An aspartate on a helix sits amid the patch that this nanobody covers, with two more aspartates on one side and leucines and serines on the other. The target is an alpha/beta fold hydrolase from Actinomycetes.

Target sequence: GFLAPNREPDRFSALVLVTPSPCYIDDENYRGGFTRDDIDDLLGSLESNYLGWSSSMAPLIMGNPERPELGEELTASFCRTDPAMAQVFARATFLSDNRADLAAVRVPTLILQCAQDAIAPPEVGAFVHAQIAGSRLVTLDATGHCPQLSAPEATAAAITSFVRAAYR

Starting nanobody: QVQLQESGGGLVQPGGSLRLSCAASGTPIERLSLGWYRQAPGKERELVASIVKGPLLLYAESVEGRFTISRDNVKNTLYLQMNSLKPEDTAMYYCRDKRTDSWGQGTQVTVSS

Folding the sequences together gives this model.
């Protein structure tokens, strides 16, 4: 997910990117974390077996198996979502390639990642950091793809510190 | 270069069980991205079960709760345990390595009274 806090109408904009990925699919010079056929299997499973897909994906996304309530909460959220809308969102997300757009980012940018993230591996965060000039990369002492849920205090502290520095 | 060989198919009554095997050679199985697919006569090939990112197991809705995909790194073999079989499970079953798009020759499963 991407966050773009702009709290002052007469001040500059900034970006906070939480566990970002511009491209999930591997190519010859890029490790996105998935093969195209992995993504095709994921999307096919979502289309044909949404409940099974939700139950399998949510724990993987949360990446905190010792805290099963996080995965269970996300599963419940997926199950309340319209499967047809979920398919459109998932296709747009997993098949996107936004790597070429990163160099155009000119605002102060914070990149938050976790040490272990099955969805956006550390190589992806490093790539985003290398492509966005002047960006800051912070690796939270947390696991999973959703540190805003699994480690909300650490996530908030990193964002607050960045925002304060950006007003200088 | 990976080569894949399926076995374990056969004729079984509704409610029965079969265990399919896919022996891999040429590459350690833990480096492969493997799945089981099936094709019934006159139908398109469909995903049955897949291992994605190692820990993620995906299943078609029609087999969820009845089939289990697993692998044995020592034997370099992928398995599909098929329980509570139904006539609609009748198909040719294929093992595939998604990274190289390598397919086995298939093994026939027929579920009939």
């Amino acid at each position: 997910g991407f966050l773009a806090p702009n709290r002052e109408p007469d001040r500059f904009s900034a970006l906070v990117l939480v566990t970002p990925s511009p491209c999930y699919i591997d190519d010859e010079n890029y490790r996105g974390g998935f093969t195209r056929d992995d993504i095709d299997d994921l999307l096919g499973s979502l289309e044909s077996n949404y409940l099974g897909w939700s139950s399998s994906m949510a724990p993987l996304i949360m990446g905190n198996p010792e805290r099963p309530e996080l995965g269970e909460e996300l599963t419940a959220s997926f199950c309340r979502t319209d499967p047809a809308m979920a398919q459109v969102f998932a296709r747009a997300t997993f098949l996107s390639d936004n790597r070429a757009d990163l160099a155009a980012v000119r605002v102060p940018t914070l990149i938050l990642q976790c040490a272990q993230d099955a969805i956006a591996p550390p190589e992806v965060g490093a790539f985003v950091h290398a492509q966005i000039a002047g960006s800051r990369l912070v690796t939270l002492d947390a696991t999973g793809h959703c540190p805003q849920l699994s480690a909300p205090e650490a996530t908030a502290a990193a964002i607050t510190s960045f925002v304060r520095a950006a007003y200088r | 270069q990976v080569q894949l060989q399926e076995s374990g198919g056969g004729l079984v009554q509704p409610g029965g069980s079969l265990r399919l095997s896919c022996a891999a050679s040429g590459t350690p199985i833990e480096r492969l991205s493997l799945g089981w697919y099936r094709q019934a006569p006159g139908k398109e090939r469909e995903l049955v079960a897949s291992i994605v990112k190692g820990p993620l197991l995906l299943y078609a809705e029609s087999v969820e709760g009845r089939f289990t995909i697993s692998r044995d790194n020592v034997k370099n073999t992928l398995y599909l345990q098929m329980n509570s079989l139904k006539p609609e499970d009748t198909a040719m079953y294929y093992c595939r390595d998604k990274r190289t798009d390598s397919w086995g020759q298939g093994t026939q499963v027929t579920v009939s009274s």

Numbering runs sequentially along each chain, without an antibody scheme. Every structure and outcome here is a computed prediction, judged at the interface, and none is measured.

In the starting model, the binder's Y37 and S50 hydrogen bond to that central aspartate, D41. In CDR3, K98 forms salt bridges with the target's D38 and D41, and R96 with D37. CDR2 stretches from the target's G33 and F34 to its N49, which also meets the framework residues E61 and E64. Substitutions always refer to the binder, and each trial is compared with the template, the best design so far.

Trial 1 makes L56M in CDR2, where leucine rests against the target's S56, M57 and L60. Predicted binding is essentially unchanged, so the template stays. Methionine keeps the target's M57 and L60 and trades S56 for L42, while the binder's P55 settles against L60. This greasy patch seems to accept either hydrophobic side chain.

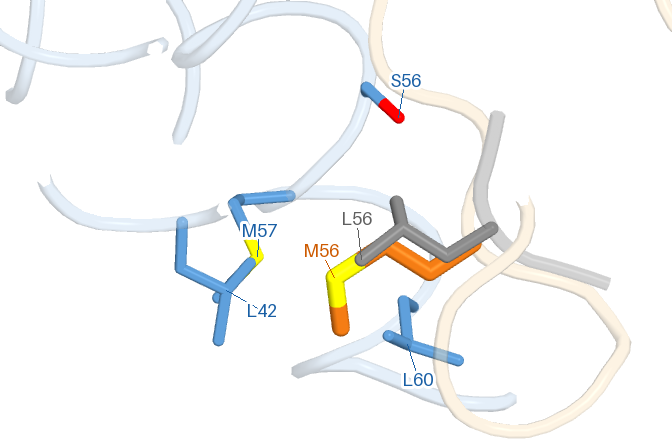
L56M beside the target's L42, S56, M57 and L60, with the old side chain gray, the new one orange and target residues blue. Only one of the repeated predictions is pictured each time, with dashes for its possible hydrogen bonds; some don't hold up in repeat predictions, and the text doesn't count them.

Trial 2 combines S33W, L58T, Y59I and R99Y. The binder's S33 hydrogen bonds to D38, L58 lies against D41, L42 and S45, Y59 bonds through its backbone to N49, and R99 grazes T35. By the model, this variant is far less likely to bind. It has no reliable placement on the target, so there are no contacts to single out a culprit.

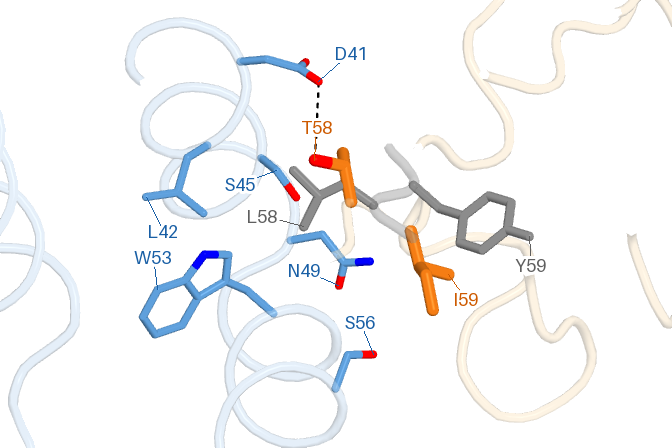
L58T and Y59I near the target's D41, L42, S45 and N49.

Trial 3 pairs P28A and S33Y in CDR1. The proline has no lasting target contact, and the serine has its one bond to D38. The pair is predicted to bind more tightly and becomes the template. Y33 lies against the target's D37 and D38, hydrogen bonding to their backbones and to D38 and D41, although the binder's S50 loses its bond to D41. A ring tipped with a hydroxyl can both cover a surface and bond to it. Since A28 makes no steady contact, tyrosine is the likelier contributor, though it is not tested alone.

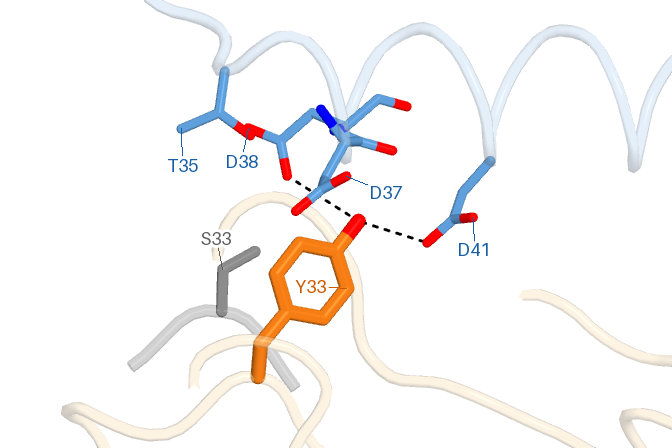
S33Y with the target's T35, D37, D38 and D41.

Trial 4 brings Y33F, V52R, P55V and Y59N. In the template, Y33 engages all three target aspartates, V52 sits on D38 and D41, P55 brushes L60, and Y59 holds its backbone bond to N49. The model finds binding much less likely and offers no trustworthy arrangement of the chains. Losing the tyrosine hydroxyl or crowding position 52 could be responsible, but these effects cannot be separated from the rest.

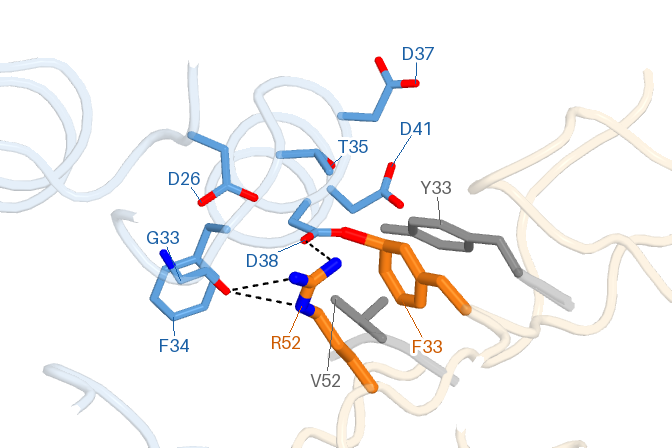
Y33F and V52R near the target's F34, D37, D38 and D41.

In trial 5, Y33R and V52I replace the same tyrosine and valine over the target's aspartates. The predicted chance of binding drops sharply, and the model cannot dock the variant with confidence. Arginine looks like a natural partner for acidic residues, but charge may not make up for the ring's fit. The larger isoleucine could also contribute.

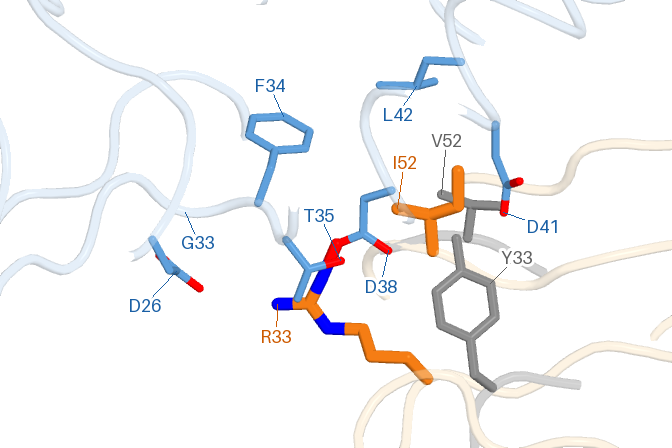
Y33R and V52I near the target's D38, D41 and L42.

Trial 6 tests G54E, at a CDR2 glycine with no stable contact on the target. This is predicted to destabilize the complex greatly. Glutamate finds no partner, and although P55 gains contact with the target's L60, Y33 loses its bond to the D38 backbone and V52 leaves D41. Glycine permits backbone angles that other residues resist, so it may be shaping the loop. Extra negative charge near an acidic site may also hurt.

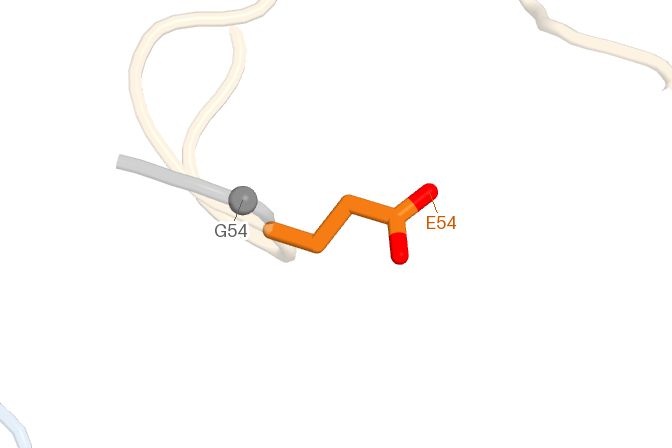
G54E, with no target residue close enough to be drawn.

Trial 7 makes Y59H, at the residue whose backbone bonds to the target's N49. Tighter binding is predicted, and histidine is carried forward. The backbone bond persists, while the binder's V52 gains contact with L42 and L58 loses contact with D41. The smaller ring may let CDR2 settle differently, but the contacts do not clearly explain the gain.

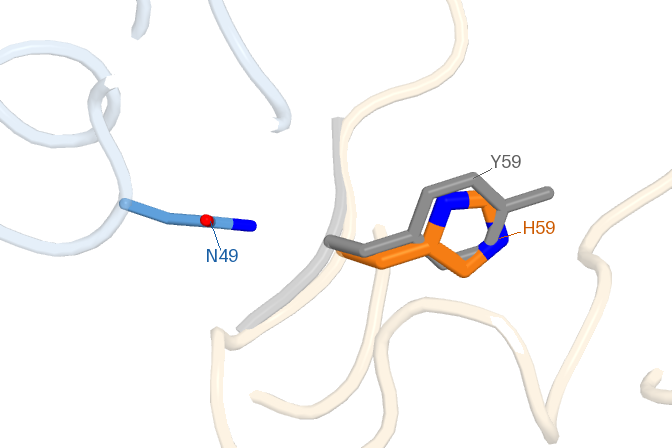
Y59H beside the target's N49.

Trial 8 remodels CDR2 with K53Y, P55I, L56M and L58I. K53 bonds to the backbones of the target's G33 and A118 and leans on F34, and P55 skims L60. L56 covers the target's L42, S56, M57 and L60, while L58 touches S45. Together the substitutions are predicted to stabilize the complex, and all four enter the template.

Y53 keeps the A118 bond and spreads over the target's G33, F34, D38 and L60. I55 takes up contact with the target's S56 and L60 as the binder's M56 largely withdraws. The I58 backbone now bonds to N49, and H59 rests on S45 with a backbone bond to S48. Y33 gives up D38. Better coverage of the nonpolar surface around F34 and L60 is a plausible reason for the gain, but the credit belongs to the group.

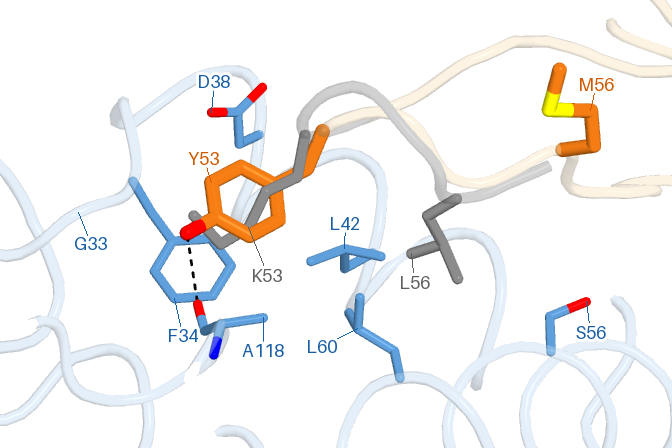
K53Y and L56M among the target's F34, D38, L42, S56, L60 and A118.

Trial 9 restores four starting residues with Y33S, Y53K, I58L and H59Y. These replace Y33's contacts with the target's D37 and D41, Y53's broad footprint, I58's bond to N49 and H59's hold on S45 and S48. The variant is predicted to bind far more weakly. The binder shifts and the four residues return to roughly their original partners, while V52 loses D41 and L42. The reduced coverage by serine and lysine probably contributes.

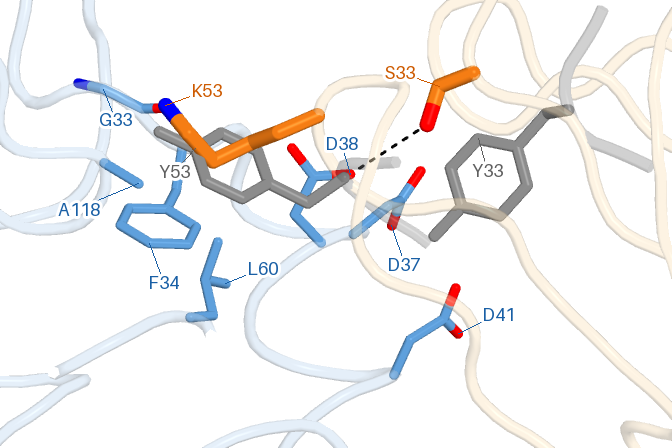
Y53K and Y33S near the target's F34, D37, D38, D41 and L60.

Trial 10 introduces Y33K and V52I, where tyrosine bonds to the target's D41 and D37 backbone and valine touches D38, D41 and L42. The modelled complex is strongly destabilized. Lysine does form salt bridges with D37 and D38, and isoleucine keeps valine's partners, but Y53 loses its contacts with D38 and L60. Exposed salt bridges often gain little because water competes for the charges. Still, V52I accompanies both lysine here and arginine earlier, so it may share the blame.

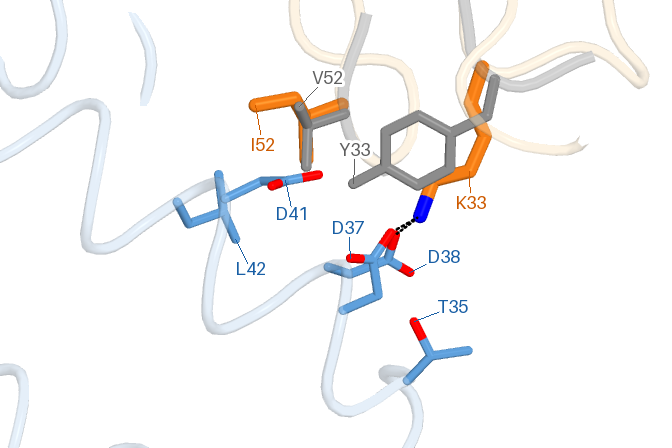
Y33K and V52I with the target's D37, D38, D41 and L42.

Trial 11 makes Y33H alone, replacing the ring that lies on the target's D37 and bonds to its backbone and to D41. Predicted binding is much weaker. Histidine touches both aspartates and still bonds to D41, but misses the D37 backbone. Despite some new contacts from the binder's S50 and L57, V52 loses L42 and Y53 loses L60 and A118. Tyrosine's longer reach may help seat the neighboring CDR2 loop.

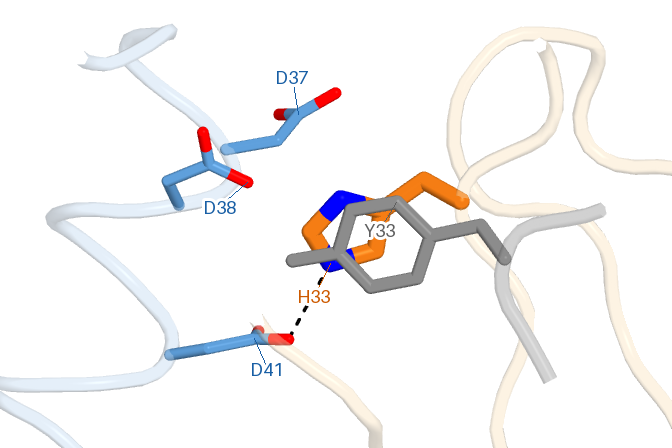
Y33H with the target's D37, D38 and D41.

Trial 12 couples I55L with L57M. The isoleucine rests on the target's S56 and L60, while the leucine only brushes its L42, S45 and S56. Mild as they look, the substitutions are predicted to weaken binding greatly. L55 keeps only L60, and the new methionine bonds through its backbone to the target's S56. Both tyrosines gain contacts, but Y53 loses L60, I58 loses N49 and H59 loses S45. The loop's fit seems sensitive to side-chain shape.

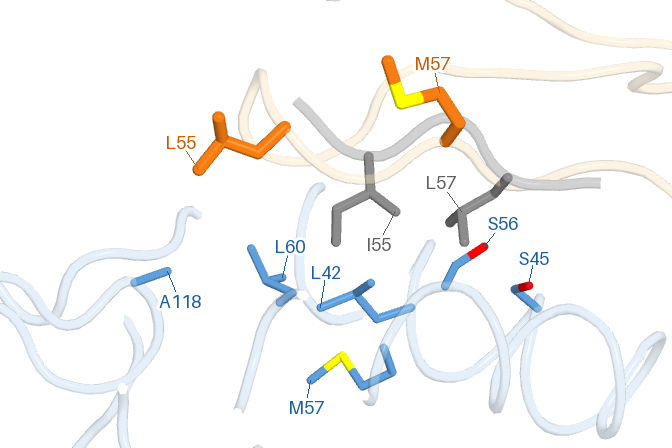
I55L and L57M near the target's L42, S45, S56 and L60.

Trial 13 applies Y53W, I55V, L57Q and I58R. Y53 spans the target's F34 and L60, I55 covers S56 and L60, L57 makes only glancing contacts, and I58 bonds to N49. Binding becomes far less likely by the model, with no dependable docking. A bulkier ring and two polar side chains could disturb the loop, but the cause is unresolved.

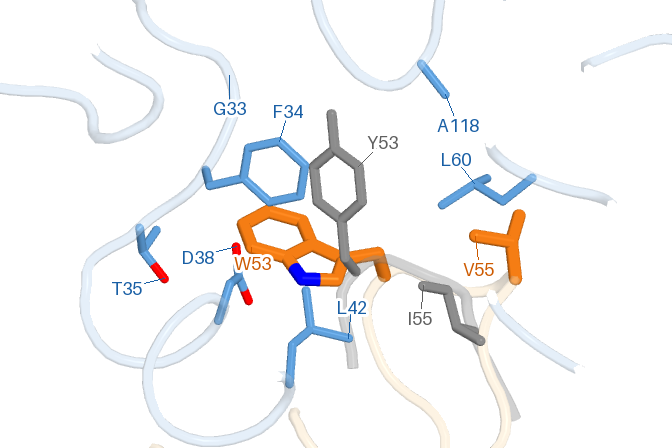
Y53W and I55V overlaid on the template's pose, near the target's F34, D38, L60 and A118.

Trial 14 makes H59Y alone, where histidine meets the target's S45 and S48. The modelled likelihood of binding falls steeply, and no convincing complex emerges. Earlier designs dock with tyrosine here, so the remodelled CDR2 may leave less room for the larger ring.

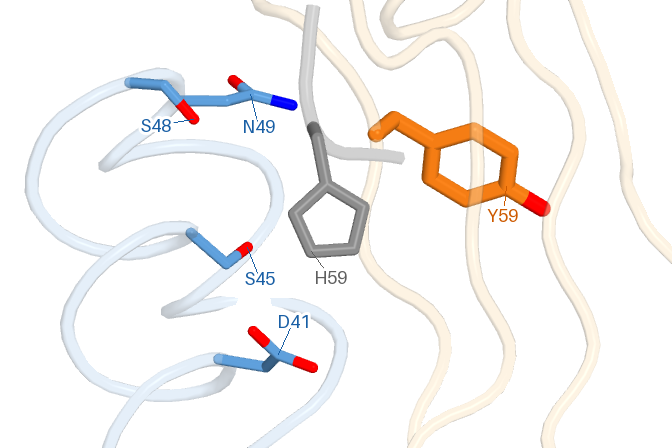
H59Y overlaid on the template's pose, near the target's S45, S48 and N49.

Trial 15 combines L57P with H59Y, replacing leucine's light touch on the target's L42, S45 and S56 and histidine's contacts with S45 and S48. A large destabilization is predicted. The P57 backbone bonds to the target's S56 and the Y59 backbone to N49, while Y33 loses its D37 backbone bond, V52 loses D41 and Y53 loses L60. Since H59Y is damaging alone, proline's share is unknown.

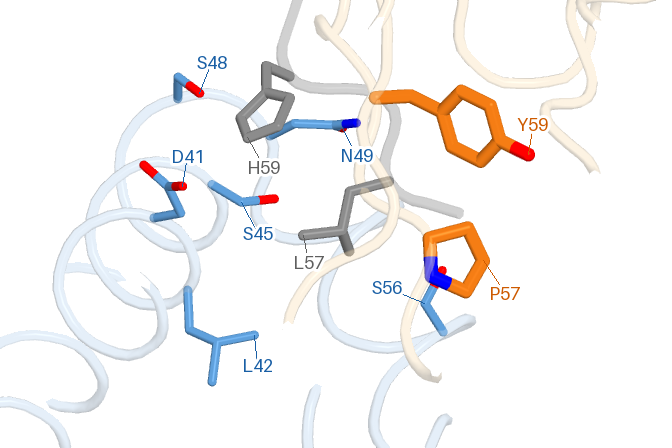
H59Y and L57P near the target's S45, S48, N49 and S56.

Trial 16 trims that lightly touching leucine with L57A. The variant is predicted to bind more weakly. Alanine gains a backbone bond to the target's S56 and some neighbors add contacts, but I55 loses S56, I58 loses N49 and H59 loses S45. The same losses appear in trial 12, suggesting that leucine helps hold this stretch of CDR2 in position.

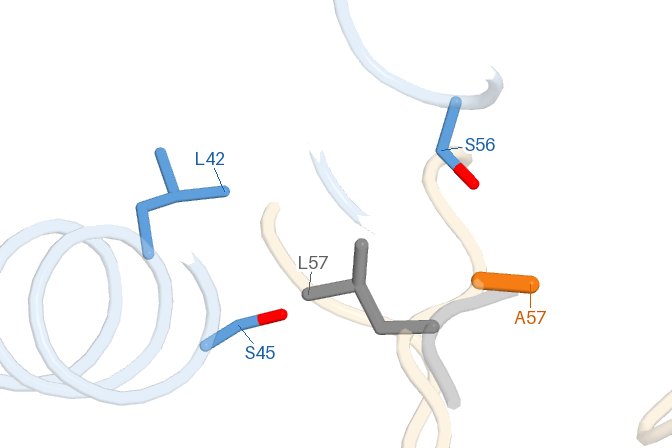
L57A near the target's L42, S45 and S56.

The best design is the template from trial 8, carrying P28A, S33Y, K53Y, P55I, L56M, L58I and Y59H. It has a confidently modelled interface and is predicted to bind far more tightly than the starting nanobody.

Final sequence: QVQLQESGGGLVQPGGSLRLSCAASGTAIERLYLGWYRQAPGKERELVASIVYGIMLIHAESVEGRFTISRDNVKNTLYLQMNSLKPEDTAMYYCRDKRTDSWGQGTQVTVSS

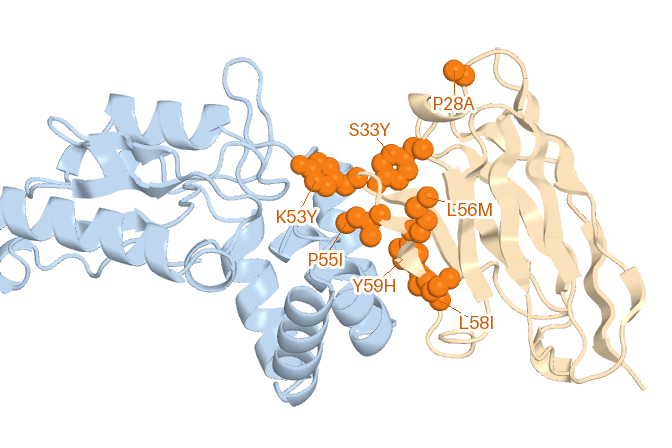
The whole final complex, with the target pale blue, the binder pale orange and the side chains that differ from the start as orange spheres.

Against the target's D37 and D41, the predictions favor tyrosine at binder position 33, supported by a compact V52 over D38, D41 and L42 and a salt bridge from K98 to D41. For the surface around the target's F34 and L60, they favor the CDR2 combination that includes an aromatic Y53 and a branched, hydrophobic I55. At the polar end, they favor histidine at 59 against S45 and S48, with the I58 backbone, E61 and E64 meeting N49. Position 56 tolerates leucine or methionine, at least in the starting design, while G54 and L57 appear worth keeping despite little direct contact. The predictions disfavor histidine at 33, glutamate at 54, alanine at 57 and tyrosine at 59. They also give no support to matching the target's aspartates with positive charge at 33, at least alongside V52I.